The target is TsaE, a bacterial protein involved in making the tRNA modification threonylcarbamoyladenosine.

Target sequence: MNSYQIRSKSADETMAFASRLAKQLQPGDVITLEGNLGAGKTTFTKGLAKGLDIKRTVNSPTFTIIKEYEGIYPLYHIDAYRLGDHEEDLGLDEYFEGDGITVVEWAKFIEDELPEEYINIQIRYTEDDGRFIELNPIGERFEKLCRELVE

Starting minibinder, 63 residues: GENTLRIYYLHRRYIIVAIYYEDNDSDDPDNPDALRAYDAHGREIPAAGLATLDEVMALLDAQ

Structure prediction before any mutation:
């Protein structure tokens, strides 16, 4: 299993990279997004939305479990933090098998509901105030996608 | 429609959906264009006339 890494020097670079990724995604694709508060997850999601031609302002979810945006494909932004000890079936697999792109924050709380193939993305600060973006593809299609994206 | 935003809230065992149409470029729970509520079985709970998330949550607390 390969990991792919890029360095971002600014919010604009993070958004540009995420926009490039979004243009290679297809309906039903899932991204899990990890990083500490302030690491750049919202900036990354804004970049994805831009790549999907979403016109609305994209903000971090608060008090919500799902936000659905309309663009070239729907963007489903899920925050699984509030689903921690929740054991009821919420039907999230309909999103993963649906007509849009799904971005999941705090995916560790719903690991057993994730599809077999997806991209895990981790964003963290670097020691020089930049951002380190790590892509961990799960599945052959995403492996090729990530390899070509970072070349 | 185009540029529609839907926000889903989990309140107790209910799902509340706030809908914002193209003319409303907001995500403010006090200003959605429509609110819908559903029980755990997917059945809609009537919320006609309620304008805010707090009002719908109060309705659901009284169920």
């Amino acid at each position: 299993m390969n990991s792919y890494q890029i360095r971002s020097k600014s919010a604009d670079e993070t958004m540009a990279f995420a926009s490039r990724l979004a243009k290679q995604l297809q309906p039903g694709d899932v991204i899990t997004l990890e990083g500490n508060l302030g690491a750049g997850k919202t900036t990354f999601t804004k970049g994805l939305a831009k790549g999907l031609d979403i016109k609305r302002t994209v903000n971090s979810p608060t008090f919500t479990i799902i936000k659905e945006y309309e663009g070239i494909y729907p963007l489903y932004h899920i925050d699984a933090y509030r689903l921690g000890d929740h054991e009821e079936d919420l039907g999230l697999d309909e999103y993963f098998e649906g007509d849009g792109i799904t971005v999941v924050e705090w995916a560790k709380f719903i690991e057993d509901e994730l599809p077999e193939e997806y991209i895990n993305i981790q964003i963290r600060y670097t020691e020089d105030d930049g951002r380190f973006i790590e892509l961990n593809p799960i599945g052959e299609r995403f492996e090729k996608l990530c390899r070509e994206l970072v070349e | 429609g185009e540029n529609t935003l839907r926000i889903y809230y989990l309140h107790r065992r209910y799902i509340i959906v706030a809908i914002y149409y193209e003319d409303n470029d907001s995500d403010d729970p006090d200003n959605p264009d429509a609110l819908r509520a559903y029980d755990a079985h997917g059945r809609e709970i009537p919320a006609a006339g309620l304008a805010t998330l707090d009002e719908v949550m109060a309705l659901l607390d009284a169920q």

The site centres on the target strand from I65 to Y69 and the loops nearby. The binder's first strand pairs with it through backbone hydrogen bonds from R6 and Y8, while several other binder backbone groups bond to target R56. All structures and outcomes here are computed, and none is confirmed by experiment.

Mutations are always in the binder. Each variant is made from the best design so far, called the reference, and is compared with it. Mutations carry forward only when their variant becomes the new reference.

Q: True or false: relative to the reference, G1Y is predicted to favor binding.

A: False; predicted binding is about the same. Glycine at the binder's tip only grazes target E70, and the much larger tyrosine does no more. Binder N3 picks up a contact with target K55, with no evident benefit.

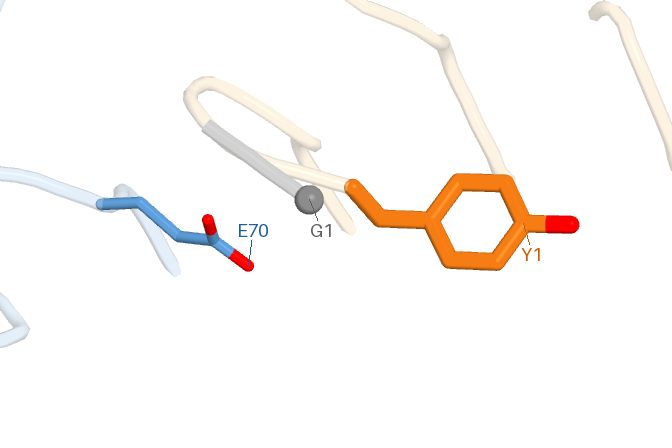
G1Y is shown near target E70, with the old residue in gray, the new one in orange and target residues in blue. The close-ups each come from a single predicted structure, whose polar contacts are dashed; the text goes by what most predictions agree on, which may be fewer bonds.

Q: With Y9I, does the binder become less sticky toward the target?

A: No, it is modelled as about equally sticky. Y9, on the first strand, rests against target F63 and T64, whereas isoleucine reaches only F63. A smaller hydrophobic side chain seems sufficient here.

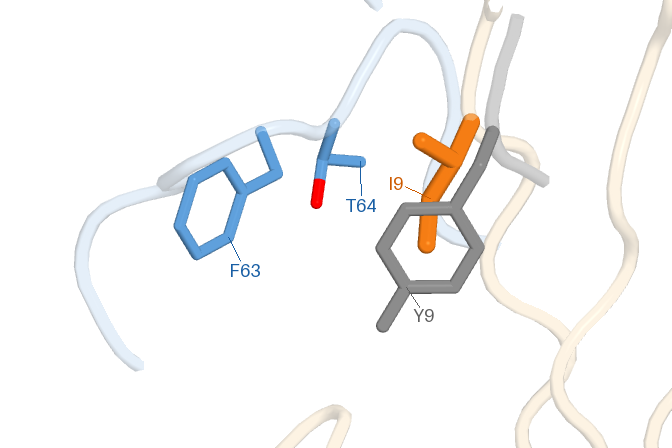
Y9I is shown with target F63 and T64.

Q: How would L5F with Y21N change the interaction?

A: It is predicted to weaken it greatly. In the reference, L5 on the first strand lies against target R56 and Y69, and the backbone of loop residue Y21 bonds to that same arginine. The variant cannot be placed reliably on the target. A rigid phenyl ring may fit the leucine's space poorly, but either mutation could be responsible.

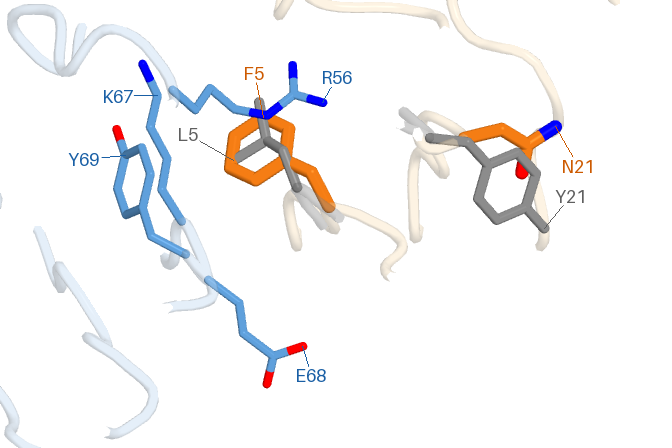
L5F and Y21N are shown with target R56, K67, E68 and Y69.

Q: Is L10H with D27A harmful or helpful?

A: Very harmful, according to the prediction. L10 on the first strand touches target I65 and H86, while loop residue D27 forms a hydrogen bond to target N59 and a salt bridge with target K67. No dependable bound structure emerges for the variant. Histidine makes a hydrophobic contact more polar and alanine removes the carboxylate, so both could contribute.

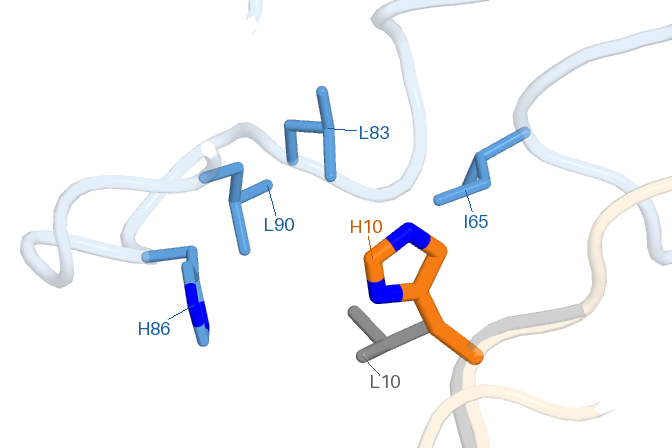
L10H is overlaid on the reference pose beside target I65, L83, H86 and L90.

Q: Does L5M disrupt the binder's association with the target?

A: Yes, computed association is weaker. The binder's placement becomes uncertain, so it is unclear whether methionine keeps the contacts with target R56 and Y69. Both side chains are hydrophobic, which suggests that leucine's compact, branched shape matters too.

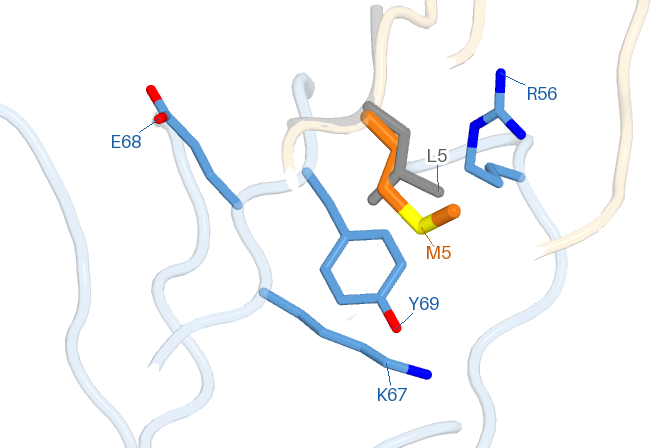
L5M is shown with target R56, K67, E68 and Y69.

Q: True or false: N24D is expected to favor binding.

A: False; expected binding hardly moves. Loop residue N24 loses its backbone bond to target R56 on becoming aspartate, and binder Y21 loses its own. In exchange, the backbone of binder E22 bonds to the arginine, and binder D25 settles against target R56 and T57. The loop seems able to trade one grip for another.

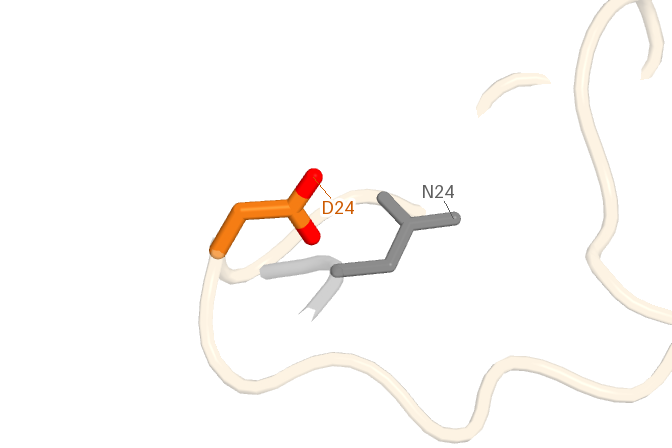
N24D is shown with no target residue near enough to draw.

Q: With T4I and P46D, does the binder become less sticky?

A: No, its predicted stickiness is much the same. Either side chain at loop position 4 only brushes target R56, E68, Y69 and E70. Position 46, in another loop, has no lasting contact before or after.

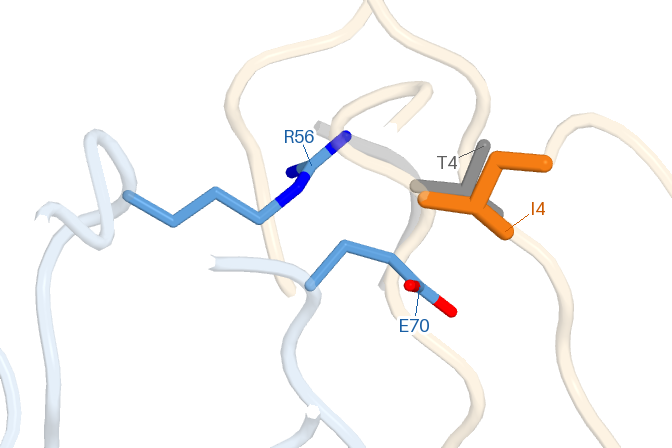
T4I is shown with target R56 and E70.

Q: How would I7H change the interaction?

A: It would weaken it sharply, by the prediction. I7 sits in the middle of the pairing strand, against target T64 and K67, and the histidine variant finds no convincing position on the target. A broad, polar ring may be a poor match for the threonine's methyl group and the lysine's hydrocarbon stem.

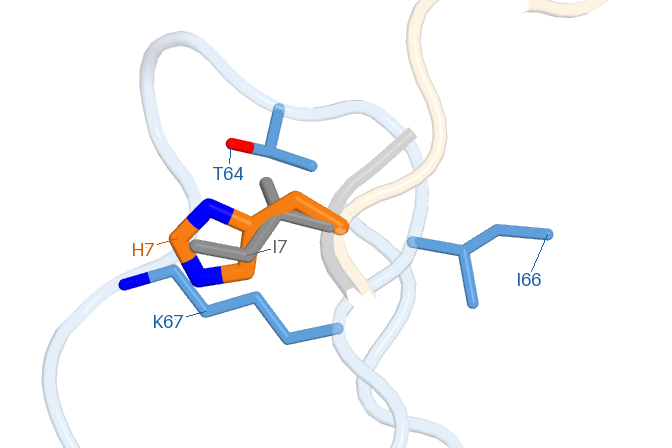
I7H is shown with target T64, I66 and K67.

Q: Is N3G with Y8K harmful or helpful?

A: Helpful, the prediction suggests, and this variant becomes the reference. K8 keeps the tyrosine's backbone bonds and packing with target I65 and I66. It also replaces a hydrogen bond to target E68 with a salt bridge and adds a hydrogen bond to target Y95. Binder R6 switches its salt bridge from target E70 to E68.

In the opening loop, G3 retains a backbone bond to target R56 but gives up the asparagine's packing there and its bond to target E70. Lysine's long stem and positive tip offer a plausible reason for the gain, although neither mutation is tested alone.

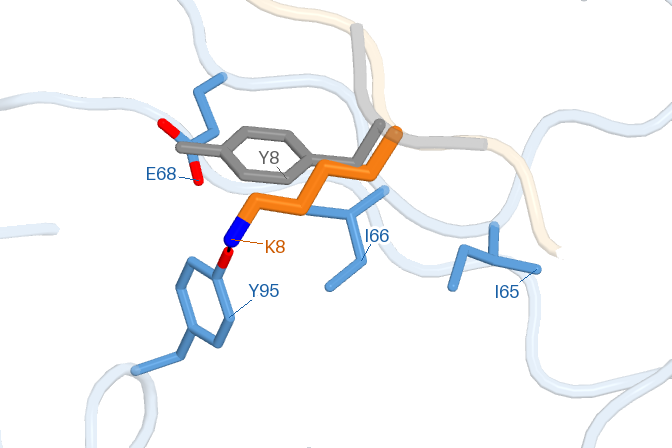
Y8K is shown with target I65, I66, E68 and Y95.

Q: Do L5A, L10N, Y21L and D27S together disrupt association?

A: Yes, severely in the model, which offers no trustworthy complex. Alanine shortens the side chain facing target R56 and Y69, asparagine puts a polar group where leucine meets target I65 and H86, and serine removes the charge paired with target K67. Y21L alters a residue whose backbone bonds to target R56. Their separate costs are unknown.

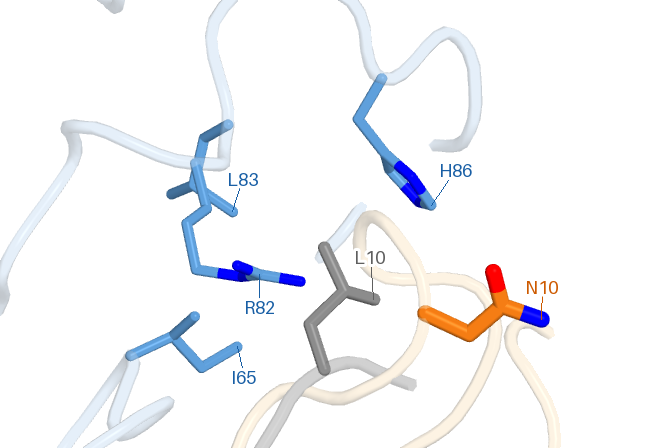
L10N is overlaid on the reference pose beside target I65, R82, L83 and H86.

Q: True or false: I15R is predicted to favor binding.

A: False; it is predicted to disfavor binding. I15, on the second strand, leans against target L90. Arginine keeps that contact and adds a hydrogen bond to the leucine's backbone. The extra bond may not repay the cost of bringing a charge into a hydrophobic contact.

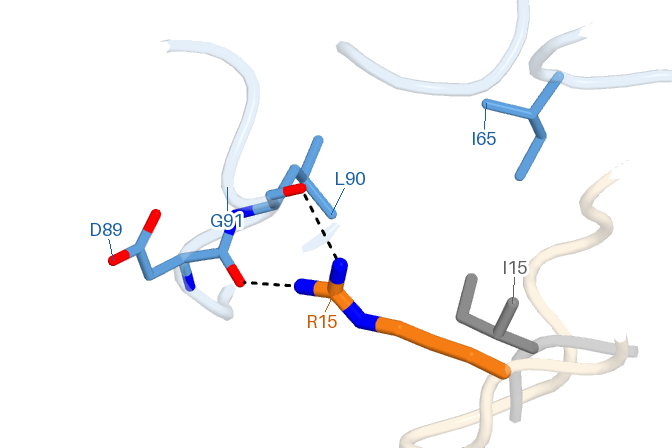
I15R is shown with target I65, D89, L90 and G91.

Q: With G1N, L5P, L10I and E22K, does the binder become less sticky?

A: Yes, it is modelled as far less sticky, with no well-defined bound position. In the reference, G1 and E22 merely skim target K55 and R56, respectively, so suspicion falls on the two leucines. Proline tends to break strands, and isoleucine changes the shape offered to target I65 and H86, but this variant isolates neither effect.

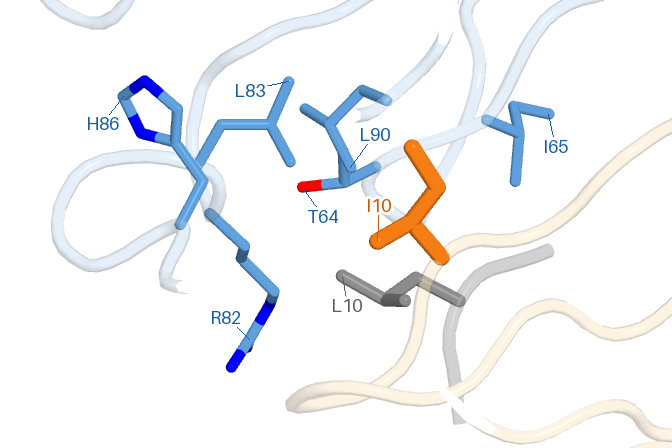
L10I is shown with target T64, I65, R82, L83, H86 and L90.

Q: How would D25P change the interaction?

A: It is predicted to strengthen it, and D25P joins the reference. Both aspartate and proline make only glancing contact with target R56, so the contacts do not explain the gain. Proline may stiffen the loop whose backbone bonds to that arginine.

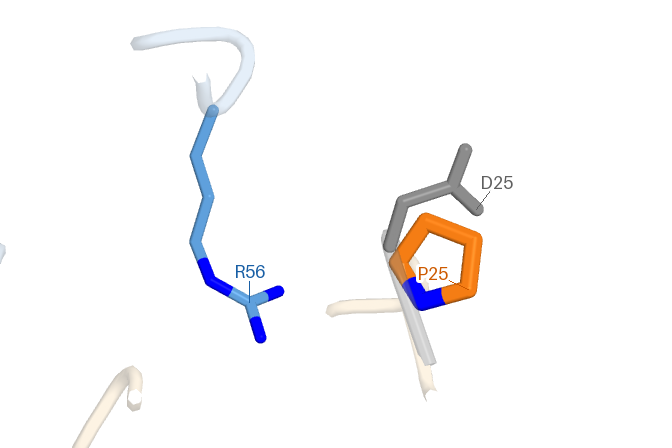
D25P is shown with target R56.

Q: Is the combination of T4I, I7T, E22D and D30N harmful or helpful?

A: Helpful, as computed, and all four carry forward. I4 keeps the backbone bond that T4 now makes to target E70 and adds packing against it. T7, branched like isoleucine, preserves the contacts with target T64 and K67. In the loops, position 22 still only grazes target R56 and position 30 has no stable contact. No mutation can take sole credit, and T4I brings no gain in its earlier pairing with P46D.

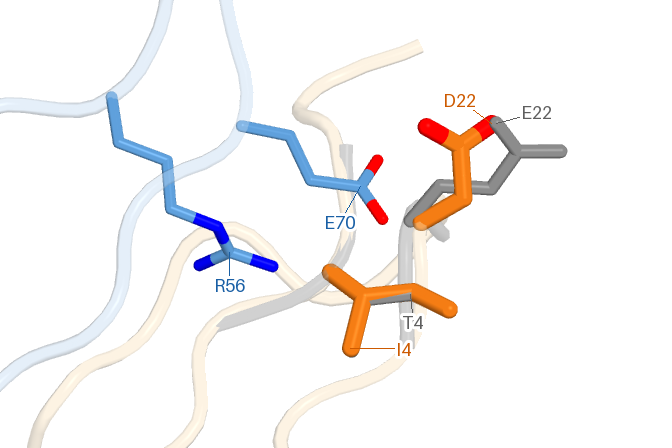
T4I and E22D are shown with target R56 and E70.

Q: Do L35W, P46D, A47V and D54A together disrupt association?

A: No, predicted association improves, making this variant the reference. Position 35 is on the third strand, 46 and 47 are in a loop, and 54 is in the helix. None touches the target consistently before or after, so direct contacts cannot account for the result. An effect on the binder's own fold is possible.

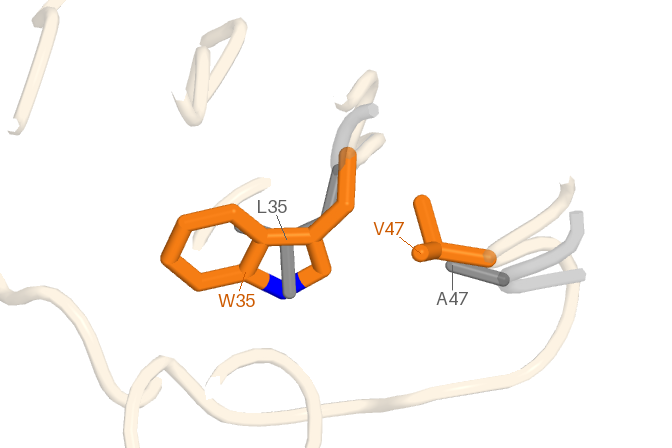
L35W and A47V are shown with no target residue near enough to draw.

Q: True or false: T7M, K8D, R13N and A40D together are expected to favor binding.

A: False; expected binding is far weaker, and the complex is too uncertain to read new contacts from. K8D replaces the lysine that bonds to target E68 and Y95 with a negative charge, which the glutamate probably repels. T7M lengthens the side chain facing target T64 and K67. R13N and A40D make the binder's loops more negative where they skim target E88. Any of these could contribute.

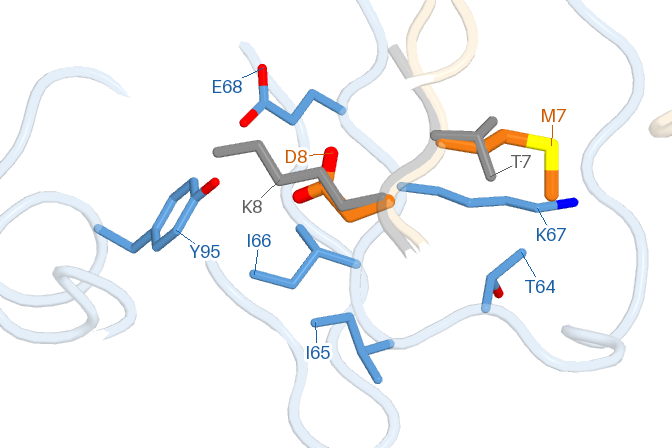
K8D and T7M are overlaid on the reference pose beside target T64, I65, I66, K67, E68 and Y95.

Q: With T7M and D27Y, does the binder become less sticky?

A: Yes, much less sticky by prediction. M7 still meets target T64 and K67. Y27 gives up the aspartate's hydrogen bond to target N59 and salt bridge with target K67, instead lying against target R56 and bonding to the backbone of target T57. Binder I4 and S26 lose their backbone bonds to target E70 and R56, respectively, and binder K8 loses its packing with target I65. The missing salt bridge is a plausible cause, though methionine may also disturb the strand.

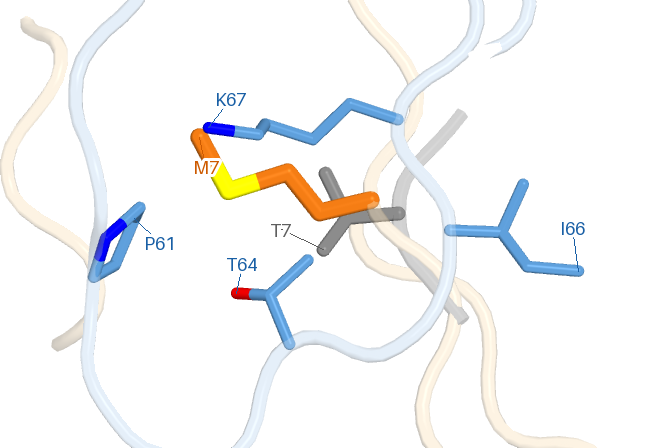
T7M is shown with target P61, T64, I66 and K67.

The best design overall carries N3G, T4I, I7T, Y8K, E22D, D25P, D30N, L35W, P46D, A47V and D54A. It is predicted to bind far better than the start, and its interface is modelled with confidence.

Final sequence: GEGILRTKYLHRRYIIVAIYYDDNPSDDPNNPDAWRAYDAHGREIDVAGLATLAEVMALLDAQ

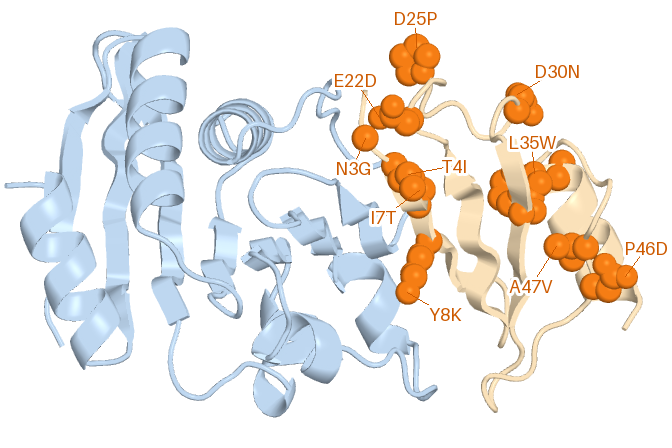
The final complex is shown with the target in pale blue, the binder in pale orange and side chains that differ from the start as orange spheres.

The predictions favor a binder whose residues 5 to 10 run along the target strand, with backbone bonds from positions 6 and 8. Leucine is preferred at 5, against target R56 and Y69, where even methionine falls short. A compact, branched isoleucine or threonine suits 7, while histidine is best avoided and methionine appears only in poorly performing combinations. Lysine at 8 complements target E68 and Y95, making an acid there a risk. Position 9 accepts tyrosine or isoleucine against target F63.

Hydrophobic contacts also appear favored at 10 and 15. Leucine at 10, facing target I65 and H86, is the safest choice, although its replacements all come with other mutations. Isoleucine at 15 suits target L90 better than arginine does.

Beyond the strands, the predictions favor a loop that offers backbone hydrogen bonds to target R56, with proline at 25. Aspartate at 27, paired with target N59 and K67, looks worth keeping, since every combination that removes it is predicted to bind far more weakly.